# Designing a minibinder against a phage tail assembly protein

How can a small protein cover a surface that is partly oily and partly charged? Nonpolar side chains gain from being hidden from water, while charged ones resist burial unless they find a partner. That is the problem posed by this site on a phage tail assembly protein from Enterobacteriaceae. All structures and binding effects here are predicted by computer, and none is measured.

Target sequence: MNKENVVTLDKPVVRGEQIIDQVTLMKPTAGTLRGVSLAAVANAEVDALIKVLPRMTAPMLTEQELAALELPDLVALAGKVVGFLSPSSAQ

Starting binder, 87 residues: SEADKFRKRIEKALEKANGEDDYLRVLFRFAVLAAASKDREERKALMKVVIELIEDALEEKGFDPERFEKLEKFLERRLKKIEKEDQ

Predicted structure:
């Protein structure tokens, strides 16, 4: 049921001996976007995504870890973020 | 259609792109926007547009397919998942 907010990374994040291969995206609040341009996030700009994602991932991914992601993994995470910001058009 | 408008937006951005890195950056951004669409049929259509434009760029510009492969495969896997859910 809640798995639609979970992203499985193609290339897991390695943090010492810890391996993170699944990340849950949490719904943003106004505080999540503090200091980050909403327009830049909504337009999927990488610098904005890297700043907001640490605040939205469980386990938390650092900016450095996010900047090192392969593009398909970043696309998957970014899609969830942008989806939270878009008005719903669901039936 | 939204797919036609989306394609034109990408094509306009690609006209301004300089080189392989720029193309990948543009196509990445639009792949994210396509994947974020809440409407299932729209999401399918938008992802297909991005895939087509990746393939067009590889053919027309002679870019290294390996640079684009992971993005294209991500979109293809997502598209297949949605299509299986249509039953």
């Amino acid at each position: 049921m809640n798995k639609e907010n979970v992203v499985t990374l193609d290339k897991p994040v390695v943090r010492g001996e810890q391996i993170i291969d699944q990340v849950t995206l949490m719904k943003p609040t106004a505080g999540t976007l503090r200091g980050v341009s909403l327009a830049a996030v909504a337009n999927a700009e990488v610098d904005a995504l890297i700043k907001v994602l640490p605040r939205m991932t469980a386990p938390m991914l650092t900016e450095q870890e996010l900047a090192a992601l392969e593009l398909p993994d970043l696309v998957a995470l970014a899609g969830k973020v942008v989806g939270f910001l878009s008005p719903s058009s669901a039936q | 259609s939204e797919a036609d408008k989306f394609r034109k937006r990408i094509e306009k951005a690609l006209e301004k792109a300089n080189g392989e890195d720029d193309y990948l950056r543009v196509l990445f951004r639009f792949a994210v926007l396509a994947a974020a669409s809440k409407d299932r049929e729209e999401r399918k259509a938008l992802m297909k547009v991005v895939i087509e434009l990746i393939e067009d760029a590889l053919e027309e510009k002679g870019f290294d397919p390996e640079r684009f492969e992971k993005l294209e495969k991500f979109l293809e896997r997502r598209l297949k998942k949605i299509e299986k859910e249509d039953q």

The starting binder has no reliably predicted position on the target. Each mutant is compared with the parent sequence, meaning the best design so far. Residues belong to the binder unless labelled as the target's.

## 1. A31S+F74S

What do two serines, in helices 2 and 4, do to the starting design?

Result: The modelled interface improves, and this mutant becomes the parent sequence. A definite pose emerges, with S31 grazing target V75 and S74 resting on target P72. A small side chain may fit better beside that proline, but the edits cannot be credited separately.

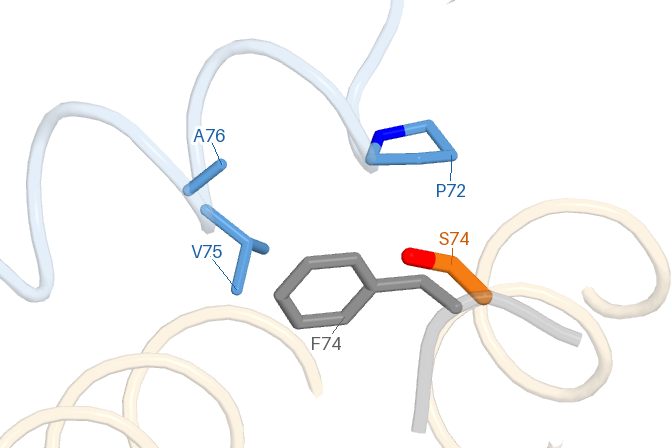
F74S near target P72, V75 and A76, with the old side chain gray, the new one orange and target residues blue. Dashes in these pictures mark polar contacts in a single prediction; the discussion ignores those that don't recur across predictions.

## 2. E60D

Does a shorter acid in helix 3 matter?

Result: Computed binding is essentially unchanged, so the parent sequence stays. Neither side chain makes lasting contact with the target, and the charge is preserved.

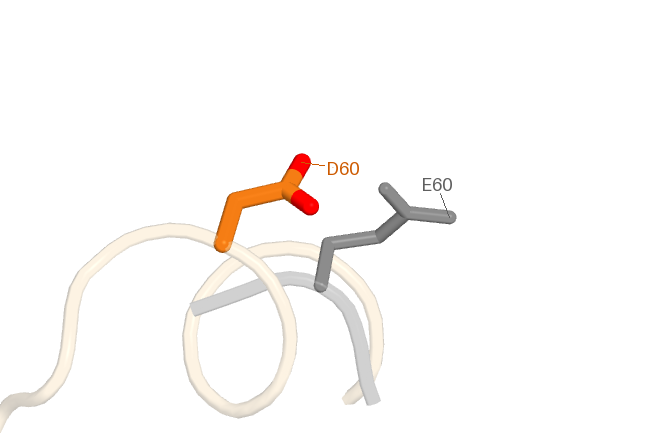
E60D, with no target residue close enough to draw.

## 3. K8A+R29K

What follows from removing a lysine in helix 1 and swapping one base for another in helix 2?

Result: The pair is computed to be favorable and is carried forward. Position 8 stays off the interface. R29 hydrogen-bonds to the backbone of target N43 and lies against target A44, whereas K29 simply packs against target N43. These contacts do not explain the gain.

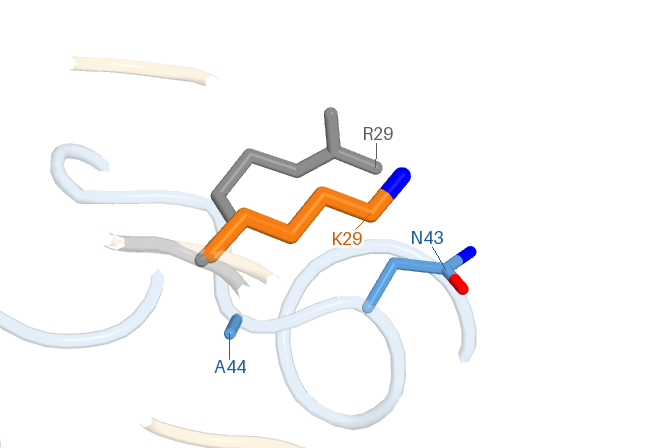
R29K beside target N43 and A44.

## 4. D39W

How does a tryptophan fare in the loop after helix 2?

Result: The modelled interface is about as good as before, and the edit is dropped. D39 has no stable target contact, and W39 only brushes target S88, probably burying little of its ring.

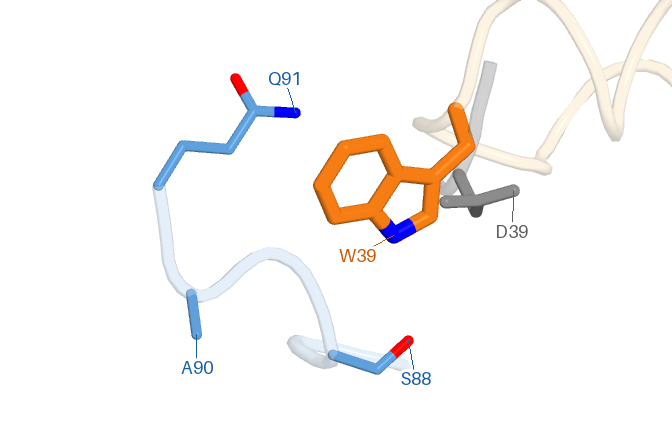
D39W near target S88, A90 and Q91.

## 5. V32L

What does one extra carbon do in helix 2?

Result: Computed binding goes down sharply, and V32 stays. The valine nestles among target A44, V75, A78 and V82, but with leucine the binder has no dependable pose. This nonpolar pocket appears too tight for the longer side chain.

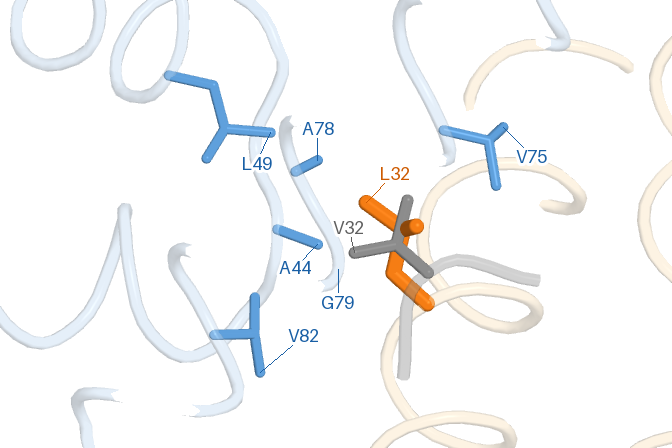
V32L among target A44, L49, V75, A78, G79 and V82.

## 6. K38N+D39E

What if two neighboring loop residues change together?

Result: The modelled interface deteriorates, so neither edit is kept. K38 hydrogen-bonds to the backbone of target G83 and packs against target G83 and S88. N38 merely skims target G83, S86 and P87, while position 39 remains unengaged. F28 also loses target L49, suggesting a shift that reaches beyond the loop.

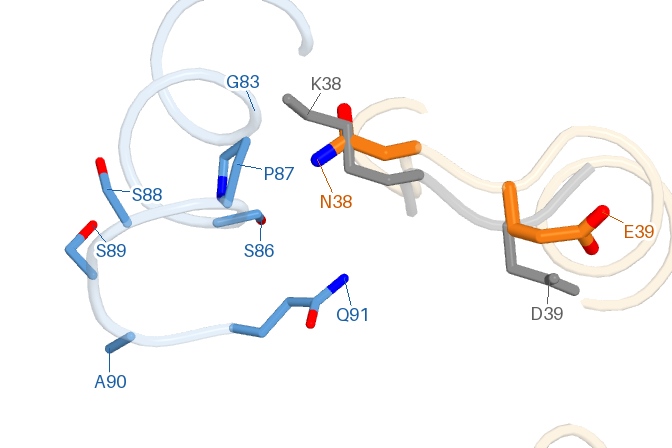
K38N+D39E near target G83 and S86 through Q91.

## 7. F28L+R77Y

Can helix 2 give up an aromatic ring while helix 4 gains one?

Result: The combination is computed to be strongly unfavorable and is discarded. No reliable pose remains. In the parent sequence, F28 spans target V46, L49, L71, L74 and V75, and R77 forms a salt bridge with target D10. Leucine offers less nonpolar surface and tyrosine lacks the positive charge, so either could be responsible.

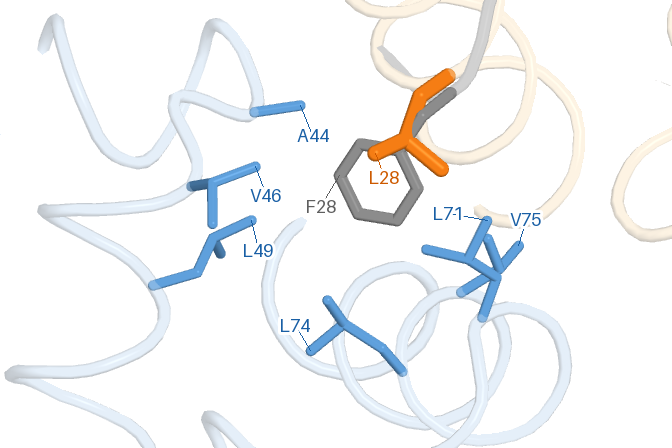
F28L among target A44, V46, L49, L71, L74 and V75.

## 8. K38Q+S74F

What happens with glutamine in the loop and phenylalanine back in helix 4?

Result: Computed binding goes down, and the parent sequence stands. Q38 touches target S89 but gives up the hydrogen bond to target G83. F74 reaches target V75 and A76 as well as P72, so wider contact need not mean a better design.

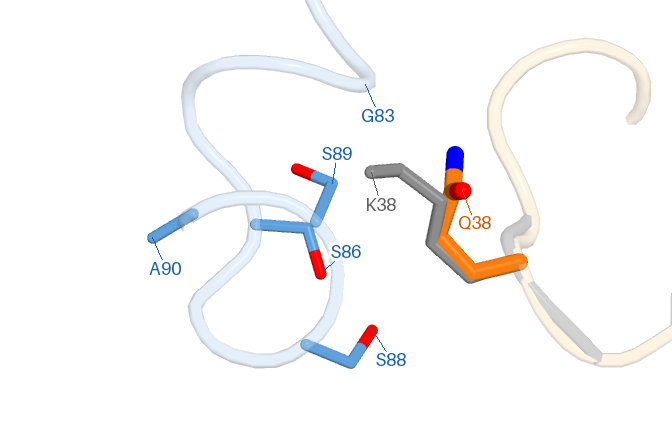
K38Q near target G83, S86, S88, S89 and A90.

## 9. A35V

How does a branched side chain compare with alanine in helix 2?

Result: The modelled interface improves greatly, making this the new parent sequence. A35 has no persistent target contact, but V35 reaches target V75, plausibly filling a nonpolar gap. Elsewhere, K29 gains a salt bridge with target E45, and K70 loses contact with target P72.

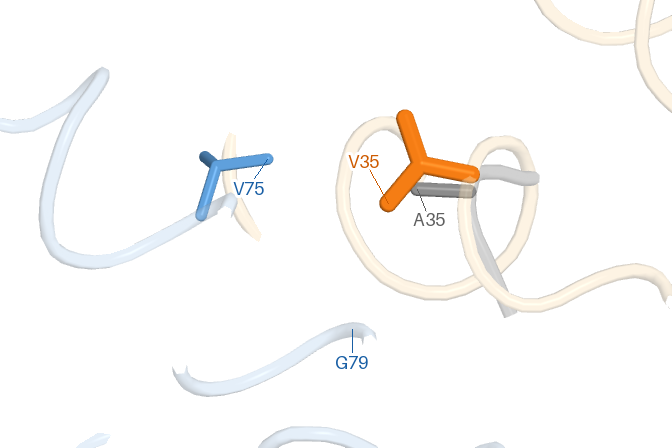
A35V beside target V75 and G79.

## 10. K29H+K38Y

Can rings stand in for lysines in helix 2 and the loop?

Result: Computed binding goes down steeply, and both lysines stay. The mutant has no trustworthy pose. K29 packs against target N43 and pairs with target E45, which a mostly neutral histidine would do poorly. K38 bonds to the backbone of target G83. Their separate contributions are unresolved.

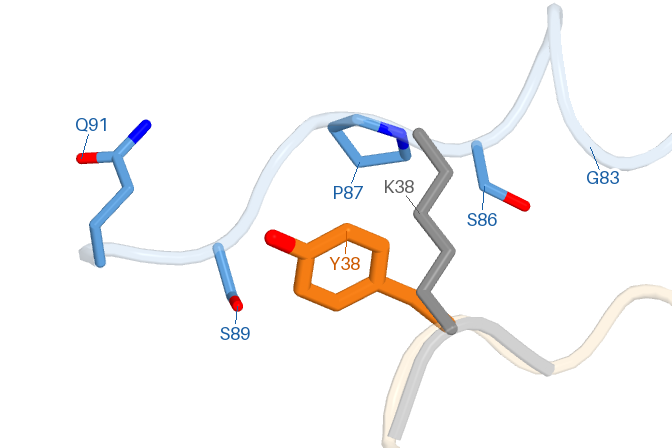
K38Y near target G83, S86, P87, S89 and Q91.

## 11. L24I+V35L

What comes of reshaping two nonpolar side chains in helix 2?

Result: These edits are computed to be unfavorable and are not retained. L24 packs against target L71, which I24 only grazes. L35 still meets target V75, but the K29 salt bridge to target E45 disappears, as does K70's packing on target E70. The altered shapes may seat the binder differently.

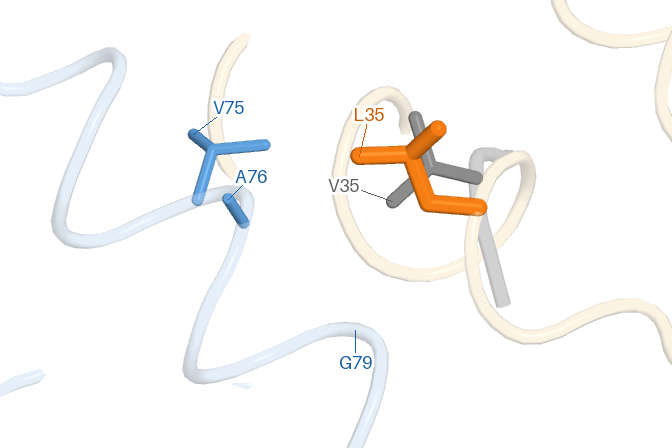
V35L beside target V75, A76 and G79.

## 12. V49S+R78H

What do serine in helix 3 and histidine in helix 4 bring?

Result: The modelled interface deteriorates badly, so the parent sequence is kept. H78 packs against target A76, which R78 only brushes, and position 49 stays clear of the target. Yet L24, F28 and S31 lose target L71, L49 and V75, respectively. Serine might weaken the binder's own packing, or histidine might displace the binder.

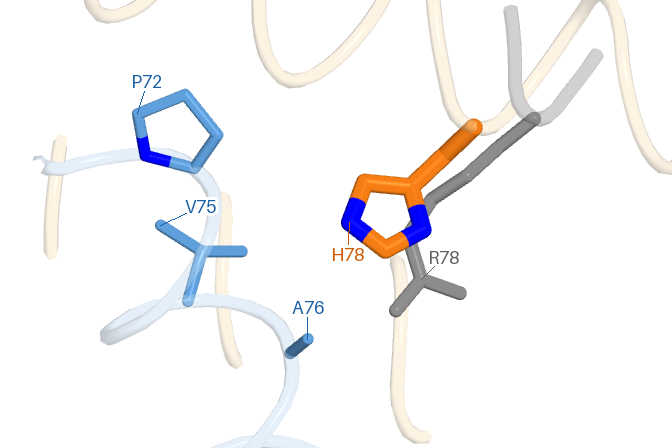
R78H near target P72, V75 and A76.

## 13. D21E

Does a longer acid early in helix 2 matter?

Result: Computed binding goes up, and E21 joins the parent sequence. Neither residue holds a target contact, so the interface offers no direct explanation. Glutamate generally suits helices better than aspartate and may steady this one.

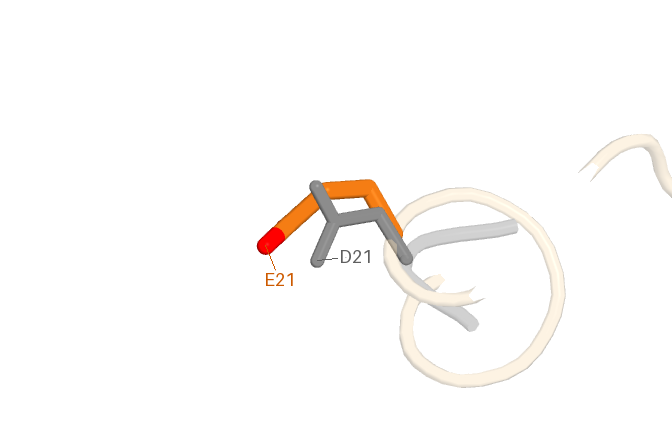
D21E, with no target residue close enough to draw.

## 14. K38Q

What does the loop glutamine do on its own?

Result: Computed binding holds roughly level, and K38 is retained. Q38 exchanges the hydrogen bond and packing at target G83 for contact with target S86, so that bond appears dispensable. This points to S74F as the likelier liability in mutant 8, although the parent sequence has since changed.

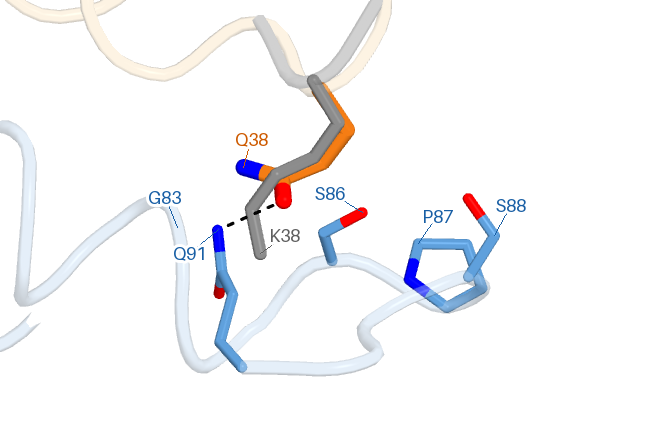
K38Q near target G83, S86, P87, S88 and Q91.

## 15. F6M+K29Y

How do methionine in helix 1 and tyrosine in helix 2 perform?

Result: The modelled interface deteriorates, and both edits are left behind. Y29 still lies against target N43 but cannot form the salt bridge with target E45. The lost charge pair is a plausible cause, even though F28 gains contact with target L71. Position 6 is off the interface but could affect the fold.

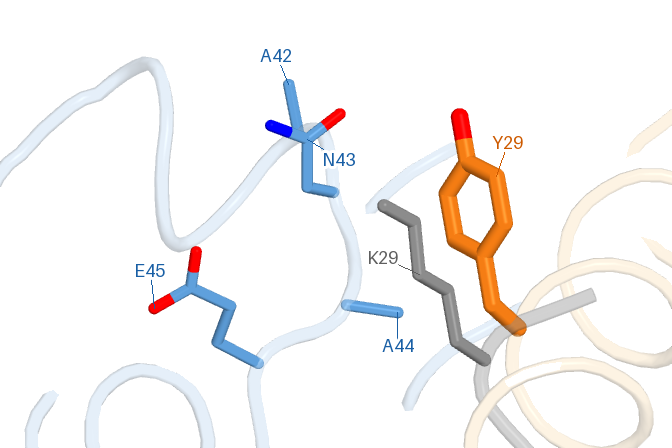
K29Y beside target A42, N43, A44 and E45.

## 16. L33I+E42M

What about isoleucine in helix 2 with methionine in helix 3?

Result: The pair is computed to be roughly neutral and is not adopted. I33 touches target N43 more lightly than L33 does, and position 42 engages the target in neither form.

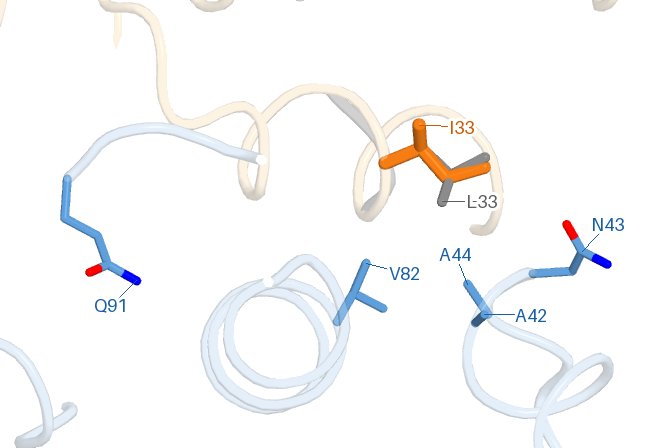
L33I near target A42, N43, A44, V82 and Q91.

## What this target wants from a binder

The best design is mutant 13, carrying K8A+D21E+R29K+A31S+A35V+F74S. Its modelled interface is far better than the start's and is predicted with confidence.

Final sequence: SEADKFRARIEKALEKANGEEDYLRVLFKFSVLAVASKDREERKALMKVVIELIEDALEEKGFDPERFEKLEKSLERRLKKIEKEDQ

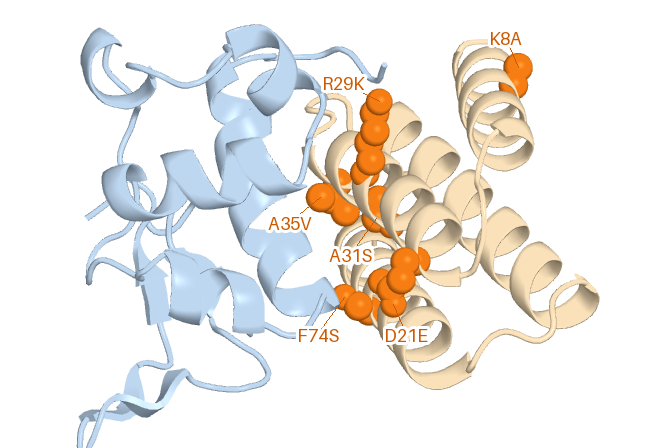
The final complex, with the target pale blue, the binder pale orange and side chains that differ from the start as orange spheres.

The predictions favor a closely fitted, largely nonpolar face on helix 2. F28 covers target V46, L49, L74 and V75, while V32 fills the pocket formed by target A44, V75, A78 and V82. V35, the source of a large gain by itself, joins S31 against target V75. L24 meets target L71, L33 meets target N43, and little A36 lies against target G79 and V82.

Around that face, the models favor positive charges opposite acids: K29 with target E45, K70 with target E70, and R77 with target D10, though none is tested alone. Small S74 seems to suit target P72. The loop is more forgiving, accepting glutamine at 38 or tryptophan at 39, and glutamate is preferred to aspartate at 21 despite making no steady contact.

The clearest thing to avoid is leucine's extra length at 32. With less certainty, because these edits come in pairs, the predictions also discourage shrinking F28, putting rings at 29 or 74, removing the charge of R77, reshaping L24 and V35, and combining serine at 49 with histidine at 78.